# Minibinder substitutions against a salmonid fibronectin type-III domain

The binder covered two strands and their connecting loop on a fibronectin type-III domain-containing protein from Salmonidae, a surface mixing exposed backbone, hydrophobic side chains and charges. All structures and binding effects here were computed, and none was measured.

Target: MFPLFLPDPSRLRNMHCFPKSSSSISCSWTFPDSQWDSYTVEVRQQDSWELVYALRLARDSTLLNLENLQPHRRYSVAVRVASAGLSSPAVEENVVTMIDRE

Starting binder, 63 residues: MVETKFKLDGVRITITSDKKYKPTFEKITEDGYTYLIAYLSDDDGDVYNVVVIRKRRDDDDDD

A model of the two together, with the target as the first chain:
């Protein structure tokens, strides 16, 4: 009988975030190599470390767009893969929205 | 792939996935914070996506 534990899910591959405008960002990723049930996403604004969004996304999600954000602000997006109550290490990217001249 | 679009507290959120989800909304106020929540369910009514915005209660408006 093998151990009755499960390894943590593998962290995401190919996660990429970019500013779409002065008020929007987009993040995308490919499906994990390991078993997974969902994603946990946290979006924070740099200056306050305030959590802007906490999201749990279905396993079939590959892209998240956020609009009506503040211009010229740094946001941190951290995504974990979740499976059977376990979570991967986060993959984190920082994104700065464009200046409000567009 | 299809898009699910909705607004929460004036922020427009788009999620791209194989299924389209229907949003329902809830507002909870607790311990000086307001939580604005969108639950995204599939055709069977199962909730797979949850989006939460936490705001500090902002009663700093004009008195």
């Amino acid at each position: 009988m093998f151990p009755l534990f499960l390894p943590d899910p593998s962290r995401l591959r190919n996660m990429h975030c970019f500013p779409k405008s002065s008020s929007s960002i987009s993040c995308s990723w490919t499906f994990p190599d390991s078993q997974w049930d969902s994603y946990t996403v946290e979006v924070r604004q740099q200056d306050s470390w305030e959590l802007v969004y906490a999201l749990r996304l279905a396993r079939d999600s590959t892209l998240l767009n956020l609009e009506n954000l503040q211009p010229h602000r740094r946001y941190s997006v951290a995504v974990r893969v979740a499976s059977a109550g376990l979570s991967s290490p986060a993959v984190e990217e920082n994104v700065v929205t464009m200046i409000d001249r567009e | 792939m299809v898009e699910t679009k909705f607004k929460l507290d004036g922020v427009r959120i788009t999620i791209t996935s194989d299924k389209k989800y229907k949003p329902t909304f809830e507002k909870i106020t607790e311990d000086g914070y307001t939580y604005l929540i969108a639950y995204l369910s599939d055709d069977d009514g199962d909730v797979y996506n949850v989006v939460v915005i936490r705001k500090r209660r902002d009663d700093d408006d004009d008195d």

Binder strand 2 paired with the target strand running from T62 to E67, while binder strand 5 paired with target A54 and R56. Binder side chains rested on target Y53, L55, L57 and L66, and binder residues 17 to 21 gathered around target D60. Every substitution was in the binder, and each mutant was compared with the incumbent, the best design up to that point.

## I15E

Predicted binding verdict for I15E: much worse. Binder I15, in strand 2, had packed against target L57, and with glutamate the complex could not be modelled reliably. A charge probably paid heavily for giving up water beside that leucine.

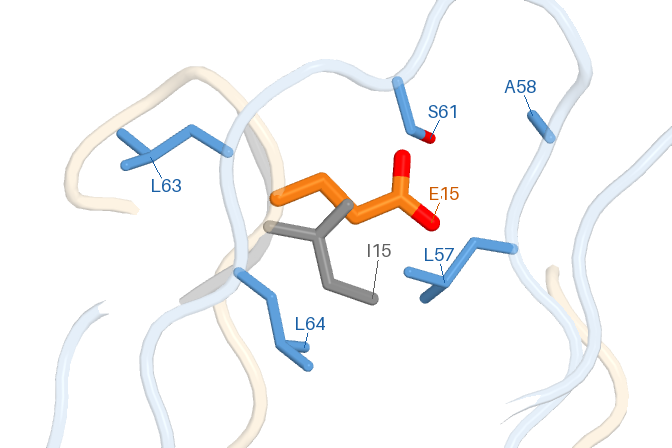
I15E near target L57, L63 and L64, with the old side chain gray, the new one orange and target residues blue. Throughout, dashed lines are the polar contacts of just the one model drawn; the discussion ignores those that don't recur across predictions.

## R12F, N49F, V50N and I53W

The model said R12F, N49F, V50N and I53W together greatly weakened the interface. Binder R12 and V50 had paired with the backbone of target E67 and R56, N49 had hydrogen-bonded to target A58, and I53 had rested on target Y53. No dependable binding mode emerged. Three new aromatics may have crowded the interface, but no single culprit could be identified.

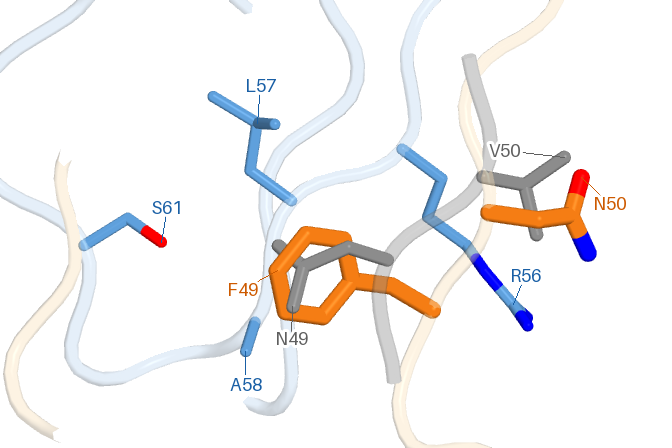
N49F and V50N, laid onto the earlier design's pose, near target R56, L57 and A58.

## V11Y, T16Y, N49D and V50S

Here V11Y, T16Y, N49D and V50S sharply lowered predicted binding. Binder V11 had touched target Y53, and T16 had paired with target T62 and L63. The other two substitutions altered strand 5 opposite target R56 to A58. With both pairing strands changed and the binder's placement uncertain, the causes could not be separated.

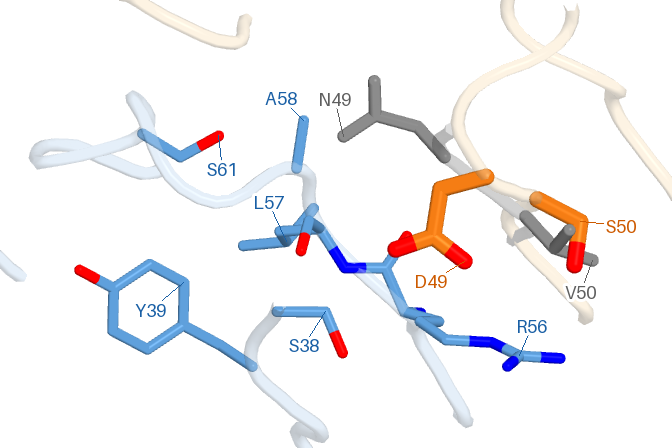
N49D and V50S near target R56, L57 and A58.

## V50E

For V50E, the computed verdict was improved binding. This strand 5 position kept its backbone hydrogen bonding with target R56, and the glutamate added a salt bridge to the same arginine. That charge pairing plausibly helped in this background. V50E was carried forward.

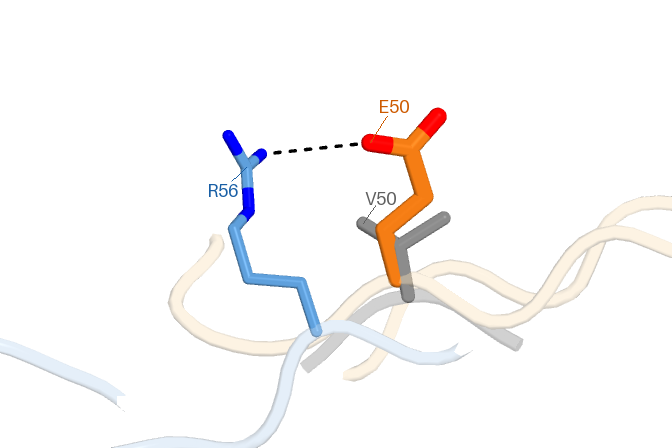
V50E beside target R56.

## I15Y

According to the model, I15Y severely weakened the interface. The isoleucine's contact with target L57 gave way to a complex with no trustworthy arrangement. Since both glutamate and tyrosine fared badly, the site probably preferred a compact, wholly nonpolar side chain.

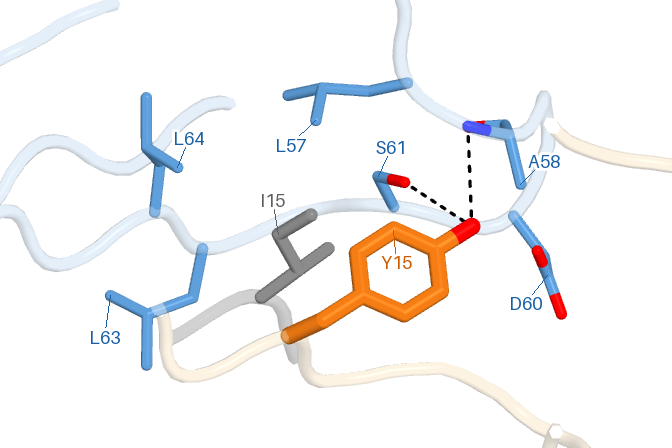
I15Y near target L57, L63 and L64.

## R12Q

R12Q lowered predicted binding. In the incumbent, binder R12 in strand 2 formed a salt bridge with target E67. Glutamine preserved the backbone pairing and packing but lacked the charge, a likely reason for the decline. Binder I13 also lost contact with target Y53.

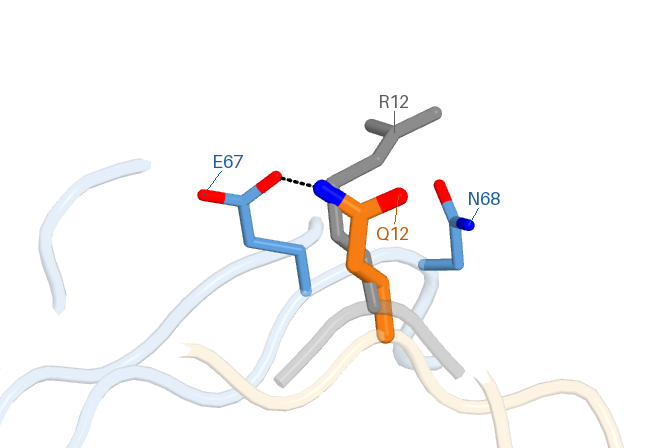
R12Q beside target E67 and N68.

## D18Y

The prediction for D18Y was about steady. Binder D18, in the loop after strand 2, had held a negative charge near target D60. Tyrosine removed it, kept the backbone hydrogen bond and reached target F31, while binder I13 came off target Y53. Those changes did not add up to a gain, so the incumbent stayed.

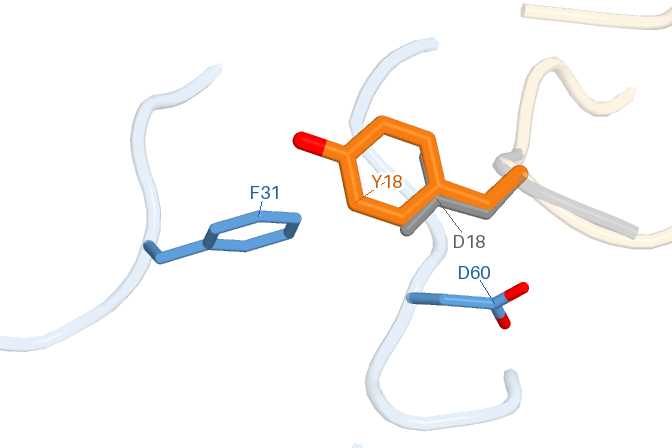
D18Y beside target F31 and D60.

## D18H

The model said D18H left the interface about as strong as before. Histidine likewise touched target F31 and kept the bond to target D60, and binder I13 again left target Y53. Relieving the like-charge pairing was apparently not enough, and D18 remained.

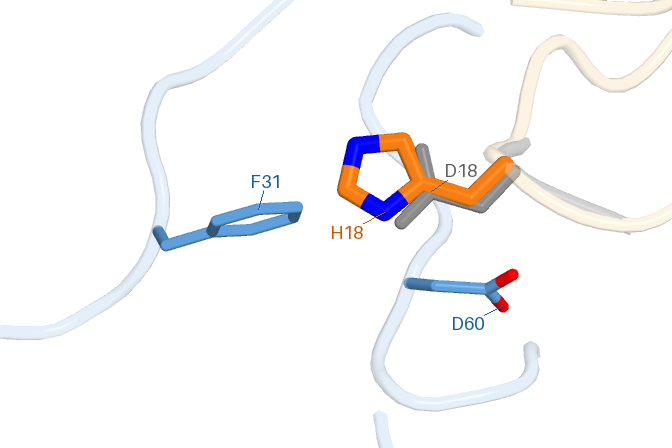
D18H beside target F31 and D60.

## Y48P

Here Y48P greatly raised predicted binding. Binder Y48, in the loop before strand 5, had only grazed target R56, L57 and A58. Proline packed against A58, and the backbones of binder P48 and V47 both hydrogen-bonded to target R56, although binder N49 left target L57. The rigid ring probably held the loop in a shape suited to the arginine. Y48P joined the incumbent.

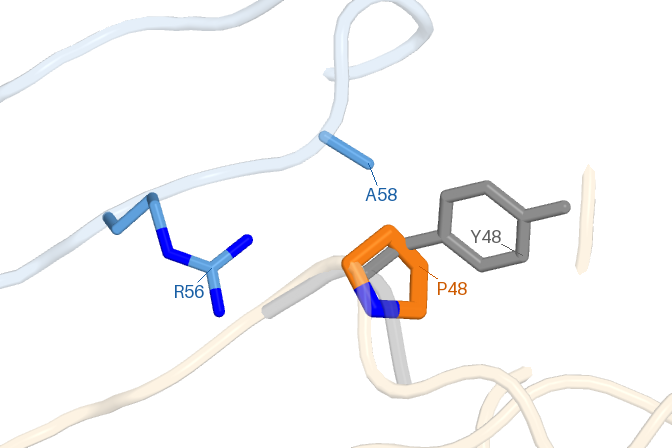
Y48P beside target R56 and A58.

## D9G, D18K, T34V and V52T

Computed verdict for D9G, D18K, T34V and V52T: improved binding. Binder loop position 9, previously without a stable contact, gained a backbone hydrogen bond to target Y53, perhaps through glycine's flexibility. Binder K18 replaced a like charge near target D60, added backbone pairing with it and touched target F31.

Binder T52 paired with target A54 as valine had, and position 34 stayed out of the interface. All four substitutions were kept, though none could be credited individually.

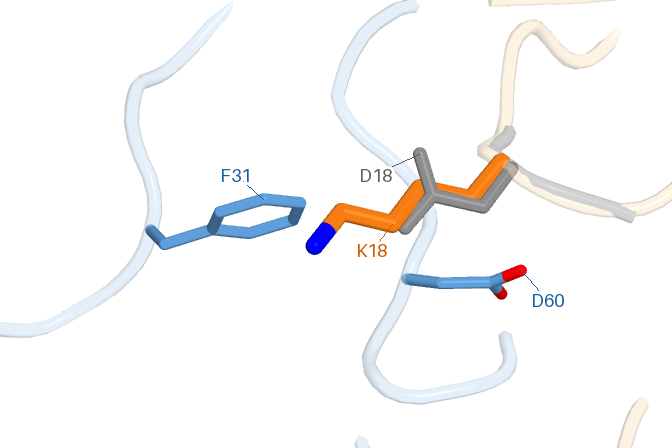
D18K beside target F31 and D60.

## P48A

The model indicated that P48A weakened the interface. Alanine made only glancing contact with the target, and the bonds from binder positions 47 and 48 to target R56 disappeared, while binder N49 returned to target L57. This supported the idea that proline's loop geometry mattered more than simply removing tyrosine's bulk.

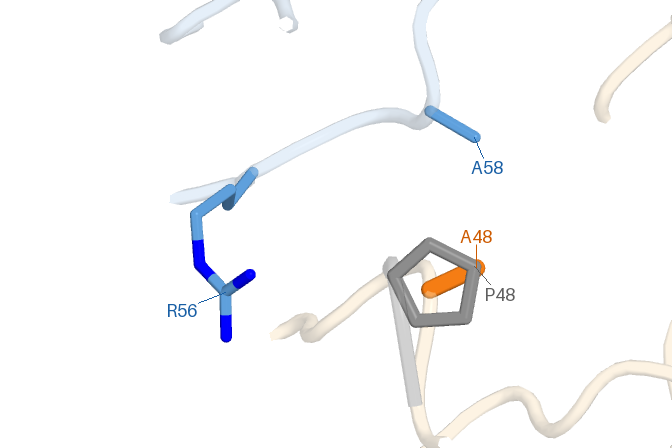
P48A beside target R56 and A58.

## L8F

L8F cut predicted binding sharply. Binder L8, in strand 1, had both packed against target Y53 and hydrogen-bonded to it through the backbone. Phenylalanine held no lasting target contact, and binder Y21 lost its packing on target A58. The larger, stiffer ring probably did not fit where leucine had.

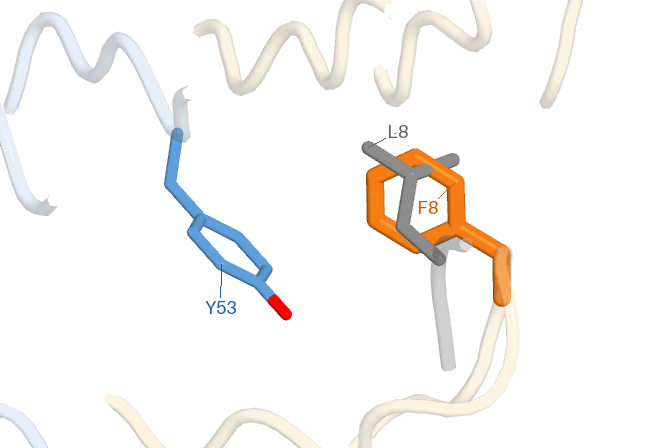
L8F beside target Y53.

## N49L

For N49L, the predicted verdict was much worse binding. Binder N49, in strand 5, had packed against target A58 and hydrogen-bonded to its backbone, whereas leucine merely brushed target R56. Binder L8 and I13 also lost interactions with target Y53, and binder V47 lost its bond to R56. A branched, nonpolar side chain may have fitted poorly against this turn of the target.

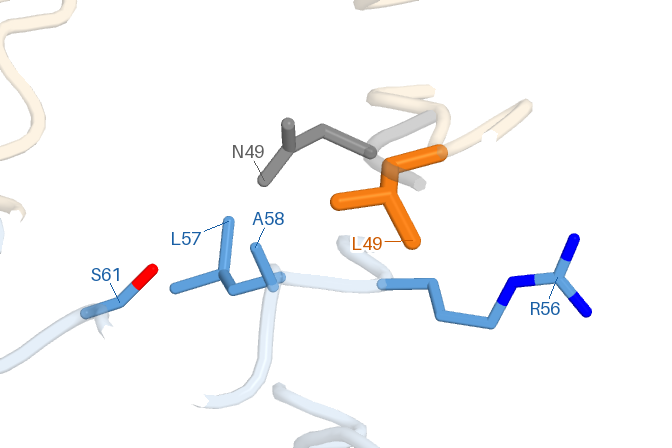
N49L near target R56, L57 and A58.

## I13E

The model said I13E weakened the interface drastically. Binder I13, in strand 2, had lain against target Y53 and L66, and the mutant had no reliable docked structure. As at position 15, burying a carboxylate among hydrophobic side chains was the likely problem.

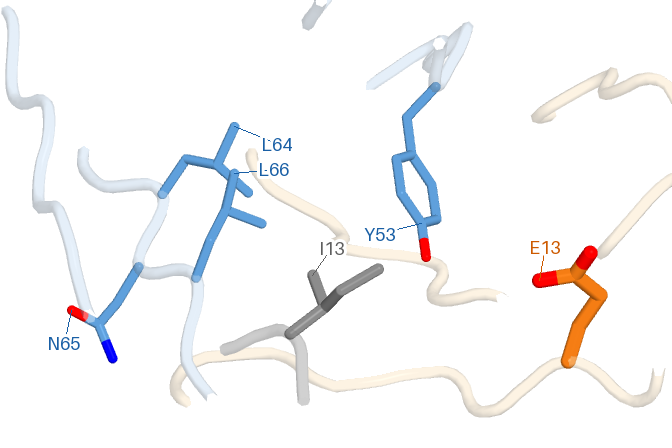
I13E, laid onto the earlier design's pose, near target Y53, L64 and L66.

## G9A, G10T, T14S and P48S

Here G9A, G10T, T14S and P48S greatly lowered predicted binding, leaving the binder's position unresolved. Binder G9 had bonded to target Y53, G10 had skimmed target N68, T14 had paired with target N65, and P48 had engaged target R56 and A58. Replacing two glycines and a proline could have reshaped both loops, but the individual effects remained unknown.

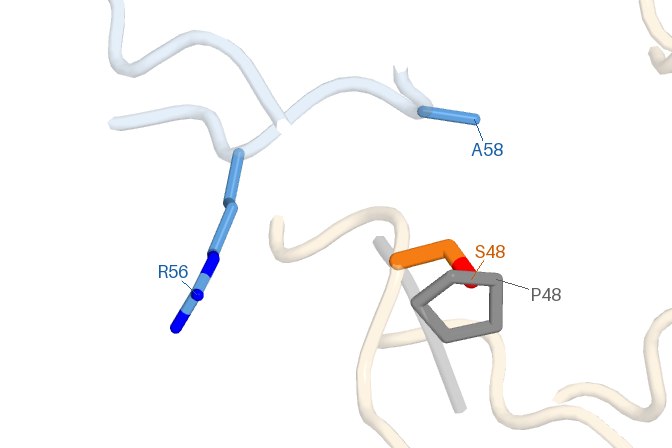
P48S beside target R56 and A58.

## K7I, N49A, I53L and D58S

The computed verdict for K7I, N49A, I53L and D58S was roughly steady binding. Binder A49 gave up the hydrogen bond to target A58 and packed against target L57. Binder L53 still touched target L51 and Y53, binder I7 and S58 made no lasting contact, and binder S17 reached target S61.

In this combination the asparagine was dispensable, suggesting that N49L had suffered from shape as well as a missing bond. The set was not adopted.

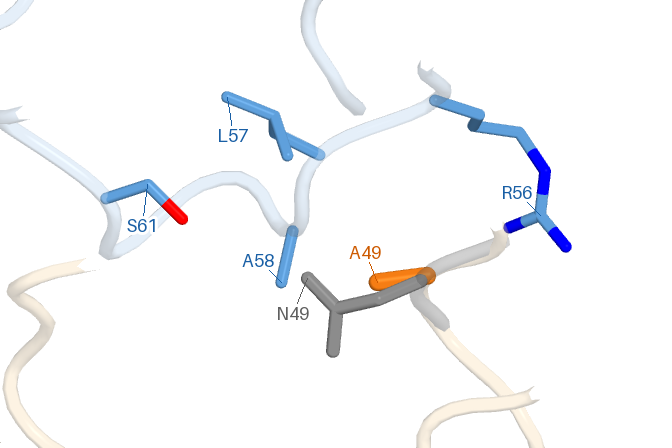
N49A near target R56, L57 and A58.

## E50V

The model said E50V left the interface essentially as strong. Valine lost the salt bridge to target R56 but kept the backbone pairing, and binder N49 regained target L57. The bridge may have mattered less once binder V47 and P48 also held R56, though the contacts did not prove that. E50 stayed.

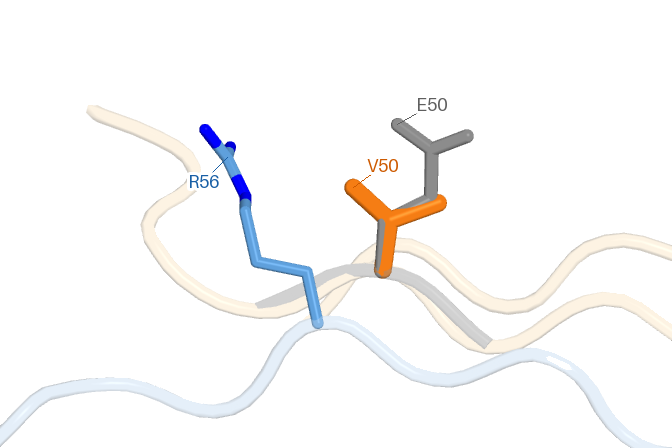
E50V beside target R56.

## E50P

E50P reduced predicted binding. Both the salt bridge and the backbone pairing with target R56 vanished, and the binder shifted. Binder F6 and I13 found target L55 and binder I15 found target L64, but binder L8 and I13 lost interactions with target Y53, and binder K18 lost its pairing with target D60. Proline lacks a backbone NH, which probably explained why it did worse than valine.

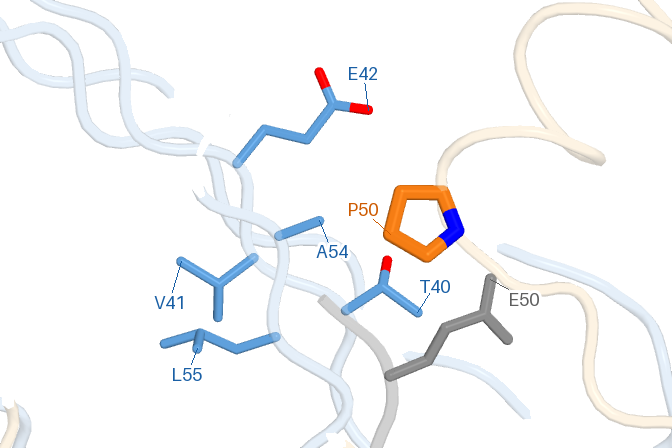
E50P, with the old binder laid onto the new pose, near target A54 and L55.

## G10D

Predicted binding verdict for G10D: worse. Binder G10, in the loop before strand 2, had only skimmed target N68. Aspartate gained a backbone hydrogen bond there, but the binder moved. Binder R12 met target N68 and binder F6 and I13 met target L55, while interactions with target Y53 and the bond from binder V47 to target R56 were lost. Glycine may have permitted a turn that aspartate strained.

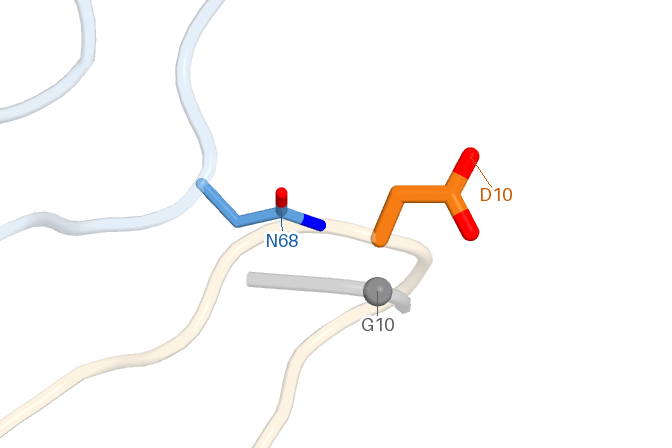
G10D beside target N68.

## The best design and what the target favored

The best design combined D9G, D18K, T34V, Y48P, V50E and V52T. Its predicted binding was far better than the starting binder's, and its interface was modelled with confidence.

Final binder: MVETKFKLGGVRITITSKKKYKPTFEKITEDGYVYLIAYLSDDDGDVPNEVTIRKRRDDDDDD

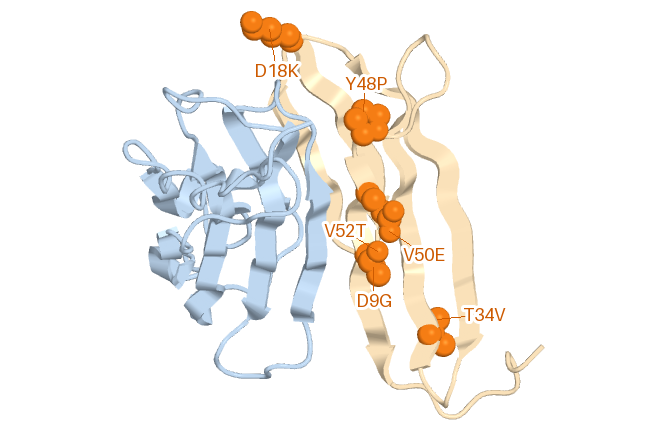
The final complex, with the target pale blue, the binder pale orange and side chains that differ from the start as orange spheres.

The predictions favored a binder that paired with both target strands, through binder positions 12, 14 and 16 on one side and 50 and 52 on the other. They favored aliphatic side chains on the hydrophobic patch: binder L8 and I13 against target Y53, I13 also against target L66, and I15 against target L57.

Around that patch, they favored arginine at binder 12 opposite target E67, proline at 48 beside target R56 and A58, and glycine at 10. Position 49 suited asparagine, with alanine tolerated in one combination. Position 50 needed a backbone able to pair with target R56, while glutamate's charge helped only in the earlier background. Position 18 accepted varied side chains, and K18 and G9 were supported only as part of a group.

The modelled changes to avoid were negative charge at binder 13 or 15, aromatic bulk at 8 or 15, leucine at 49, aspartate at 10 and proline at 50.